# Variants of an antibody Fv against the flagellar secretion chaperone FliS

The target is the flagellar secretion chaperone FliS from Gammaproteobacteria.

Target sequence: MYNKGLKAYASVGVSNQVVTADPYRVIQMLLQGALDKMAYAKGAIERKDFAAKAENLTKSVAIVNALQDALDMDVKAEVTNNLFDLYSFIIDQLTDVSVDNDITKLEETMFVLRQIKEGWDAIPVSAREEGLRMQAERQAAGA

Starting Fv, with heavy (HC) and light (LC) chains each numbered sequentially: VH: QITLKESGPTLVKPTQTLTLTCTFSGFSLSTIGVNVSWIRQPPGKALEWLASIFLKDYKRYNPSLKSRLTVTKDTSKNQVVLTMTNMDPVDTATYYCARKRSPSRFYWGQGTLVTVSS VL: DIQMTQSPSSLSTSVGDRVTITCRASQDISKYLAWYQQKPGKAPKLLIYDASTLESGVASRFSGSGSGTDFTFTISSLQPEDVATYFCQQHKYQRLTFGQGTKLEIK

This is the structural model for those sequences.
């Protein structure tokens, strides 16, 4: 399971910024950032600050879009398909919340993304190191 | 071999509730991550998505039909069930179930024609 | 909802001709678009996924291109067995949406 999670993002880290950073940490930061924006949007709805709500939901959607686009679709693991579907679900839910201000729906959406993040955070260091080696081999073969 | 088969009534009277069942062979719905959708096609018209159920029990519904739709999963029978209330002649269509095989690809059932007429 | 606008709605052309069908999404769907062939009384058959990737077992005369909002489906040389309705589908969002279809006939 966790090796499949690593493979789902195997191409992350080929860009100029990711070359200088731990690609596993980059995904962790994106997941947390999206959750933070959703939490800010929830508070904004509660105090009826709809401008802040819109700003934070837009930022959260942008982060989730980036997470979805970063999936290595050449990896045909079941986990890649599940993550794609979960990100699509999250984006759909956040779009609905931007219209209806449904806090329960937002909380459900946050729960889903938190489950993804917990799975990512639980990847053992040895599996992270193997994933980085495999990525380097793919780049050397395909560049 | 993965197969999907829709079953249910082929004739329904206006105002009645339609219940359609999609039965799966070749895989188990108890597998987390299975995404199943119901899609219909009125004769000569475009396909229209109705509902999806995926992962444990997450559900999405077409917003224009949401008040009339319920989708459930029965893992013990390997079935997904769609219920649509208050049927009307405009709901006459071929109803398909489809299982996501990858982000871009589906296994489709053969479809079942449901006619709504008095 | 993401609206998929497909054109033309019907097309009649000759065996061997190049066929071009377009699909426009109302919002950016990246590359997450599929093309289907559907014959009367049959379930849709997937031809192209991820905008340009040919499904296994599909003839090489079928191709797709595009990203973002504008997508094109091409049959390089029309064959008699290609008479069908063709439509696009986006799968970027859980709310799946479909083009209205292009009925392709041979004159």
């Amino acid at each position: 399971m966790y090796n499949k999670g690593l493979k789902a993002y195997a191409s992350v880290g080929v860009s100029n910024q990711v070359v200088t950073a731990d690609p596993y940490r980059v995904i962790q930061m994106l997941l947390q950032g999206a959750l933070d924006k959703m939490a800010y949007a929830k508070g904004a709805i509660e105090r009826k600050d709809f401008a802040a709500k819109a700003e934070n939901l837009t930022k959260s959607v942008a982060i989730v879009n980036a997470l979805q686009d970063a999936l290595d679709m050449d990896v045909k693991a079941e986990v890649t398909n599940n993550l794609f579907d979960l990100y699509s679900f999250i984006i759909d839910q956040l779009t609905d919340v931007s219209v209806d201000n449904d806090i329960t729906k937002l909380e459900e959406t946050m729960f889903v993304l938190r489950q993804i993040k917990e799975g990512w955070d639980a990847i053992p260091v040895s599996a992270r190191e193997e994933g980085l080696r495999m990525q380097a081999e793919r780049q050397a073969a395909g560049a | 071999q993965i197969t999907l088969k829709e079953s249910g009534p082929t004739l329904v009277k206006p105002t009645q509730t339609l219940t359609l069942t999609c039965t799966f062979s070749g895989f188990s719905l108890s597998t987390i991550g299975v995404n199943v959708s119901w899609i219909r096609q009125p004769p000569g018209k475009a396909l229209e998505w109705l509902a999806s159920i995926f992962l444990k029990d997450y559900k999405r519904y077409n917003p224009s039909l949401k008040s009339r739709l319920t989708v459930t999963k029965d893992t013990s029978k390997n079935q997904v069930v769609l219920t649509m209330t208050n049927m009307d002649p405009v709901d006459t269509a071929t109803y398909y179930c489809a299982r996501k095989r990858s982000p871009s690809r589906f296994y489709w059932g053969q479809g079942t024609l449901v006619t709504v007429s008095s | 909802d993401i609206q998929m606008t497909q054109s033309p709605s019907s097309l009649s052309t000759s065996v061997g001709d190049r066929v071009t069908i377009t699909c426009r999404a109302s919002q950016d769907i990246s590359k997450y678009l599929a093309w289907y062939q559907q014959k009367p009384g049959k379930a849709p058959k997937l031809l192209i996924y991820d905008a340009s990737t040919l499904e296994s077992g599909v003839a090489s005369r079928f191709s797709g291109s595009g990203s973002g909002t504008d997508f094109t489906f091409t049959i390089s040389s029309l064959q008699p067995e290609d008479v069908a309705t063709y439509f696009c589908q986006q799968h970027k969002y859980q709310r799946l949406t479909f083009g209205q279809g292009t009925k392709l006939e041979i004159k």

All complexes described here are computed models, and the effects on binding are predicted from them rather than measured.

## 1. HC R60H

HC R60, in CDR-H2 of the starting parent, rests against FliS F89 and D92, hydrogen-bonds to Q93 and forms a salt bridge with D96. Changing it to histidine is predicted to diminish binding. The mutant cannot be placed reliably on the target, so its contacts are unknown. Histidine is shorter and mostly uncharged, and probably cannot sustain the bridge to D96.

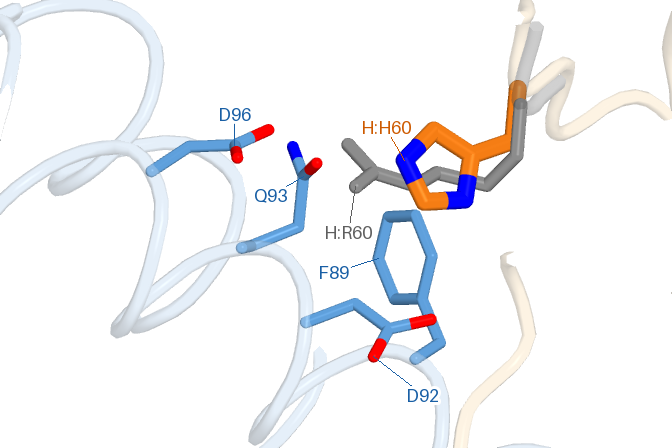
HC R60H, with the old side chain in gray, the new one in orange and FliS F89, D92, Q93 and D96 in blue. The close-ups each come from a single predicted structure, whose polar contacts are dashed; some don't hold up in repeat predictions, and the text doesn't count them.

## 2. HC R60V

Valine replaces the same arginine, which spans FliS F89, D92, Q93 and D96. This mutant is expected to reduce affinity, and the parent is kept. Its docking is also uncertain, but a short, branched hydrocarbon would offer neither the reach nor the polar groups of arginine.

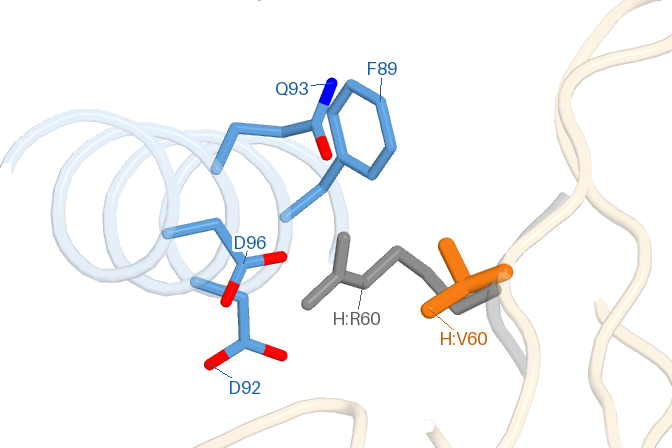
HC R60V laid onto the parent's pose, beside FliS F89, D92, Q93 and D96.

## 3. HC I32S

HC I32 in CDR-H1 only grazes FliS E78 and N82. Serine here is predicted to boost binding, and the mutant becomes the parent. S32 is just as marginal a contact, and LC H91 stops packing against FliS F84, so the contacts do not explain the gain. A small hydroxyl side chain may simply suit this polar edge better than a hydrophobic one.

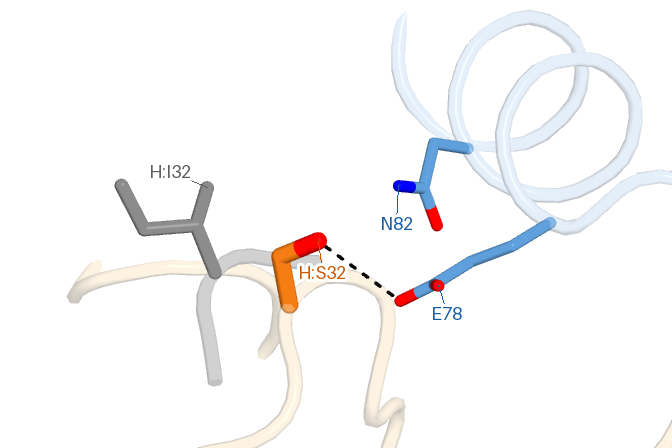
HC I32S near FliS E78 and N82.

## 4. LC K92I

In CDR-L3, LC K92 hydrogen-bonds to FliS N65 and Q68 and, through its backbone, to S88. The change to isoleucine is expected to reduce affinity. The Fv shifts, with I92 lying against FliS V61 and making a backbone hydrogen bond to N65. The CDR-H2 contacts rearrange, and HC N35 loses its hydrogen bond to FliS D85. The lysine's charged tip probably helps position the Fv on this polar patch.

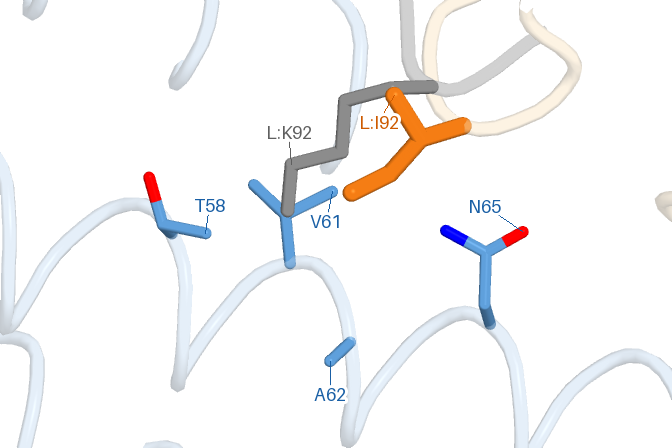
LC K92I with the parent laid onto the mutant's pose, showing FliS T58, V61, A62 and N65.

## 5. LC Y93R

LC Y93 in CDR-L3 lies against FliS I91. Replacing it with arginine is expected to enhance affinity, and the change is carried forward with HC I32S. R93 contacts both I91 and D92, and HC R60 also settles against D92, although HC K66 comes near the like-charged FliS K105. Arginine plausibly fits because its aliphatic stem covers I91 while its charge complements the neighboring aspartate.

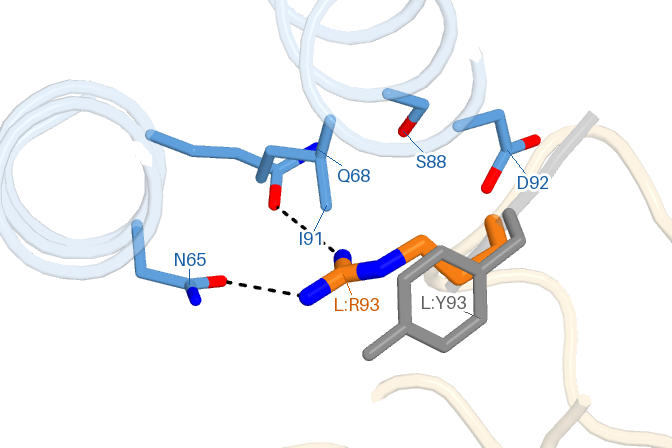
LC Y93R among FliS N65, Q68, S88, I91 and D92.

## 6. LC K92T

In the current parent, LC K92 forms a salt bridge with FliS D69 and a backbone hydrogen bond to S88. Threonine in its place is predicted to diminish binding sharply. The Fv moves, leaving T92 with only a glancing contact to FliS D92. HC F54 parts from F89, and HC R60 loses its packing with D92 and its bond to Q93. Removing the long, basic side chain appears to unsettle both chains.

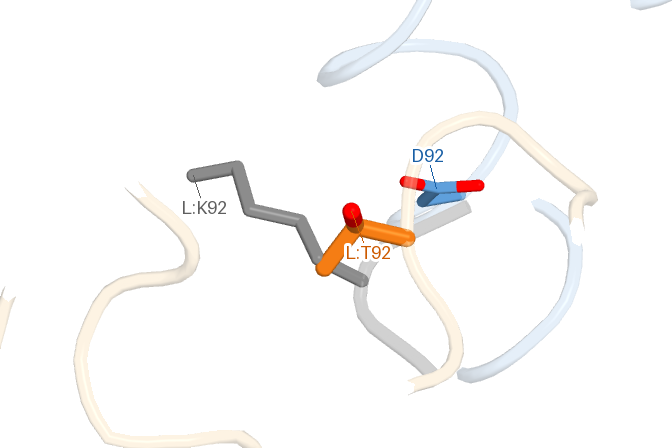
LC K92T with the parent laid onto the mutant's pose, showing FliS D92.

## 7. LC R93D

LC R93, which rests on FliS I91 and D92, is changed to aspartate. The mutant is expected to reduce affinity greatly, so R93 stays. No dependable arrangement of the complex emerges. Aspartate would likely repel D92, and it has much less nonpolar surface for I91 than either arginine or tyrosine.

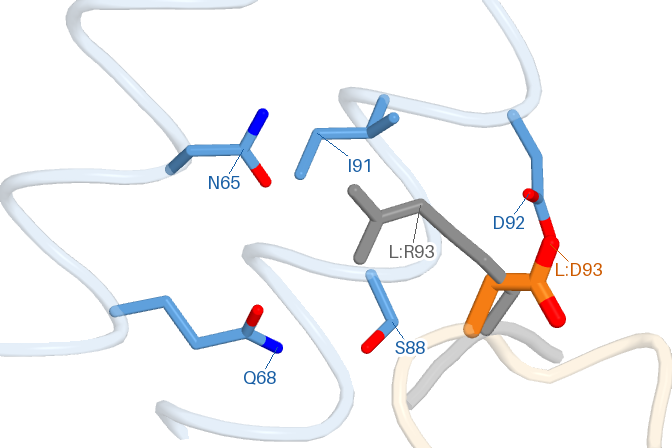
LC R93D among FliS N65, Q68, S88, I91 and D92.

## 8. HC Y58R

HC Y58 in CDR-H2 covers a hydrophobic patch formed by FliS L86, F89 and V112. Arginine at this position is predicted to diminish binding severely. R58 merely brushes L86 and F89, while HC F54 loses its packing with both and HC L55 with L86. New hydrogen bonds from LC S30 and Y32 to FliS D69 do not compensate. The tyrosine ring probably supports a nonpolar cluster that accommodates a charge poorly.

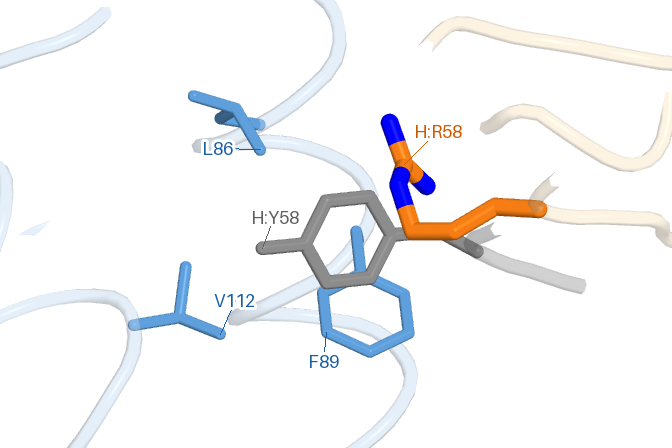
HC Y58R beside FliS L86, F89 and V112.

## 9. HC L55V

HC L55, also in CDR-H2, sits against FliS N82 and L86. Shortening it to valine is predicted to leave binding essentially unchanged, and the parent retains leucine. V55 reaches the same residues. Elsewhere, HC S32 gains a hydrogen bond to FliS E78 and HC F54 loses its packing with L86. Either aliphatic side chain seems adequate here.

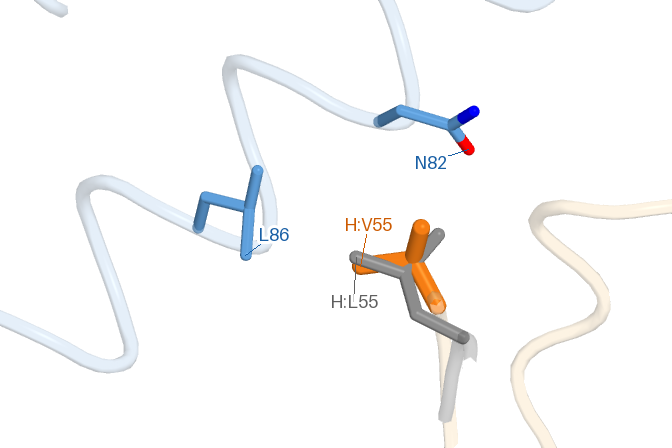
HC L55V beside FliS N82 and L86.

## 10. HC R60Y

Tyrosine replaces HC R60, which contacts FliS F89 and D92, bonds to Q93 and pairs with D96. This change is expected to reduce affinity. Y60 preserves the packing and hydrogen-bonds to D92, but the links to Q93 and D96 are gone. HC S32 gains a bond to FliS E78, and HC K66 is no longer close to K105. Together with the histidine and valine mutants, this suggests that arginine's charge and reach matter beyond its packing.

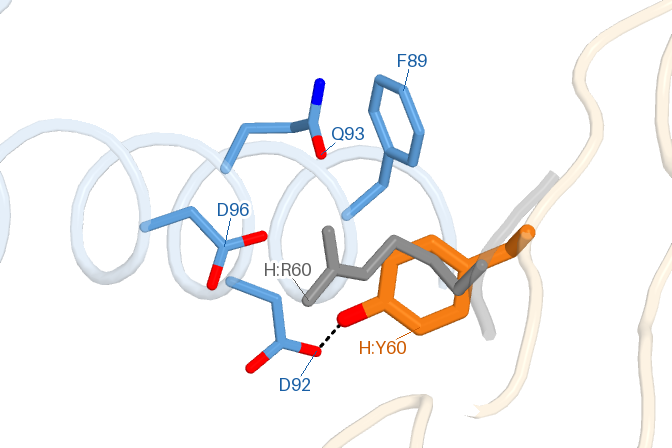
HC R60Y beside FliS F89, D92, Q93 and D96.

## 11. HC F54A

The ring of HC F54 in CDR-H2 lies across FliS D85, L86 and F89. Truncation to alanine is predicted to diminish binding greatly. A54 makes no persistent contact with the target, and a methyl group probably leaves uncovered the hydrophobic surface that the ring buries.

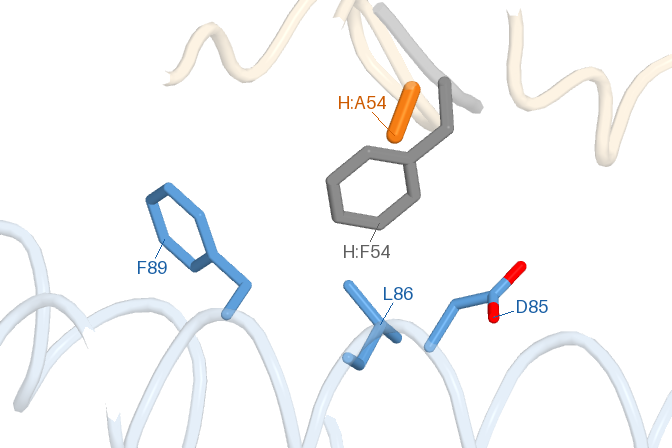
HC F54A beside FliS D85, L86 and F89.

## 12. LC K92L

Leucine takes the place of LC K92, the residue that pairs with FliS D69 and bonds through its backbone to S88. The mutant is expected to reduce affinity by a large margin. Its position on the target is too uncertain to assign contacts. Leucine resembles the nonpolar stem of lysine, so the missing amino group is a likely cause.

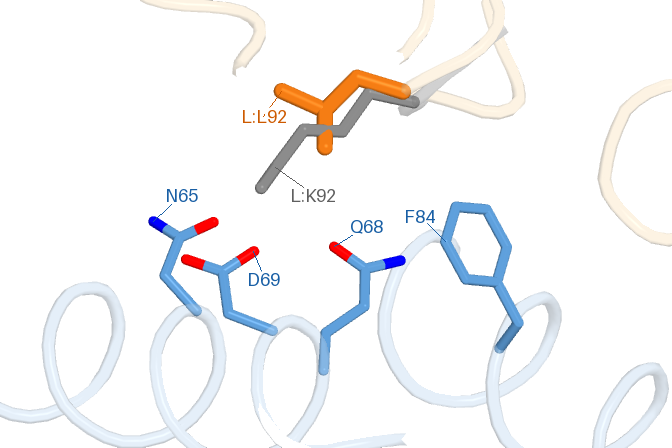
LC K92L laid onto the parent's pose, beside FliS N65, Q68, D69 and F84.

## 13. LC K92S

The same lysine, with its links to FliS D69 and S88, is changed to serine. This is predicted to diminish binding strongly. S92 keeps the backbone bond to S88 but has no salt bridge. LC Y32 gains a hydrogen bond to D69, while HC N35, F54 and R60 lose contacts with FliS D85, L86 and D92, respectively. Neither small polar nor hydrophobic residues substitute for lysine, which points to a need for its length and charge.

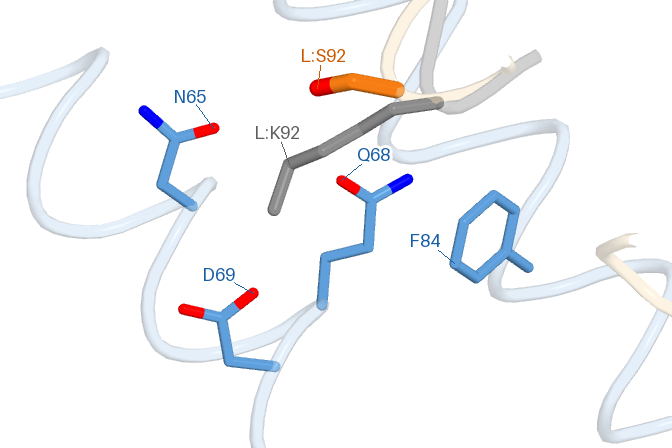
LC K92S beside FliS N65, Q68, D69 and F84.

## 14. LC H91S

LC H91 in CDR-L3 has only slight contact with FliS F84 in the parent. The change to serine is predicted to boost binding, and this mutant becomes the parent. S91 likewise just skims F84, so the contacts offer no explanation. One possibility is that a smaller side chain lets the loop settle more easily.

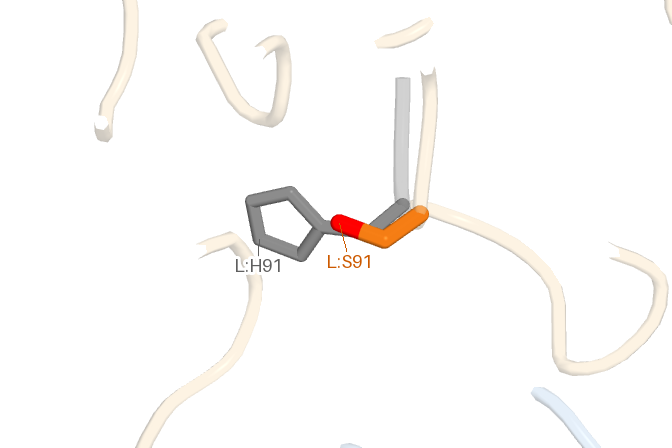
LC H91S, with no FliS residue close enough to be drawn.

## 15. HC P103E

HC P103 in CDR-H3 nestles against FliS M73 and F84. Glutamate here is expected to reduce affinity, and proline is retained. E103 touches the same residues, while LC K92 trades its hydrogen bond to FliS N65 for packing against Q68. The cost may come from placing a carboxylate on a nonpolar surface, or from losing the rigidity of proline.

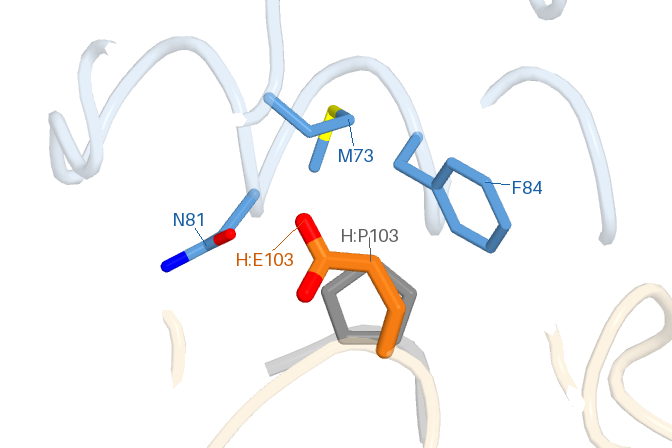
HC P103E beside FliS M73, N81 and F84.

## The best design and what the predictions favor

The best design combines HC I32S, LC Y93R and LC H91S. Its interface is modeled with confidence, and together the changes are expected to enhance affinity greatly over the starting Fv.

Final sequence: VH: QITLKESGPTLVKPTQTLTLTCTFSGFSLSTSGVNVSWIRQPPGKALEWLASIFLKDYKRYNPSLKSRLTVTKDTSKNQVVLTMTNMDPVDTATYYCARKRSPSRFYWGQGTLVTVSS VL: DIQMTQSPSSLSTSVGDRVTITCRASQDISKYLAWYQQKPGKAPKLLIYDASTLESGVASRFSGSGSGTDFTFTISSLQPEDVATYFCQQSKRQRLTFGQGTKLEIK

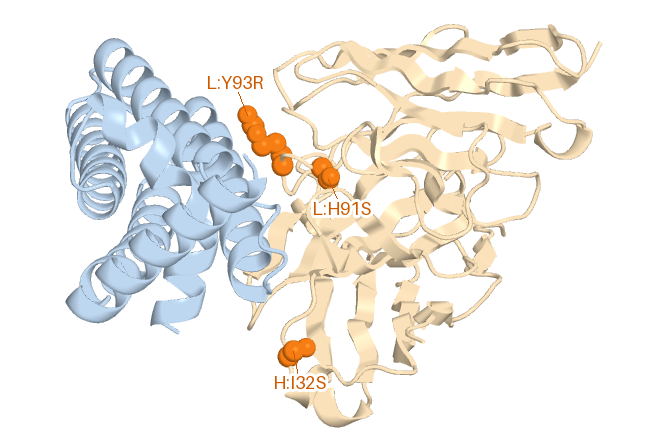
The whole final complex, with FliS in pale blue, the Fv in pale orange and the side chains that differ from the start as orange spheres.

The predictions favor nonpolar cover for the hydrophobic surface of FliS. Aromatic HC F54 and Y58 carry the contact with the helical patch of L86, F89 and V112, with either leucine or valine at HC 55. Against FliS M73 and F84, proline is preferred to glutamate at HC 103.

Around this core, the models favor long, basic side chains facing the target's aspartates. In the final complex, HC R60 forms a salt bridge with FliS D96, LC K92 with D69 and LC R93 with D92. HC N35 and K100 engage FliS D85, and the backbones of LC Q94 and R95 bond to D92, though no mutant tests these positions. At HC 32 and LC 91, which hardly reach the target, serine is preferred to the bulkier starting residues.

The changes to avoid, by these predictions, are removing the ring at HC 54, placing charge on the hydrophobic surface at HC 58 or 103, neutralizing HC 60 or LC 92, and putting an acid at LC 93.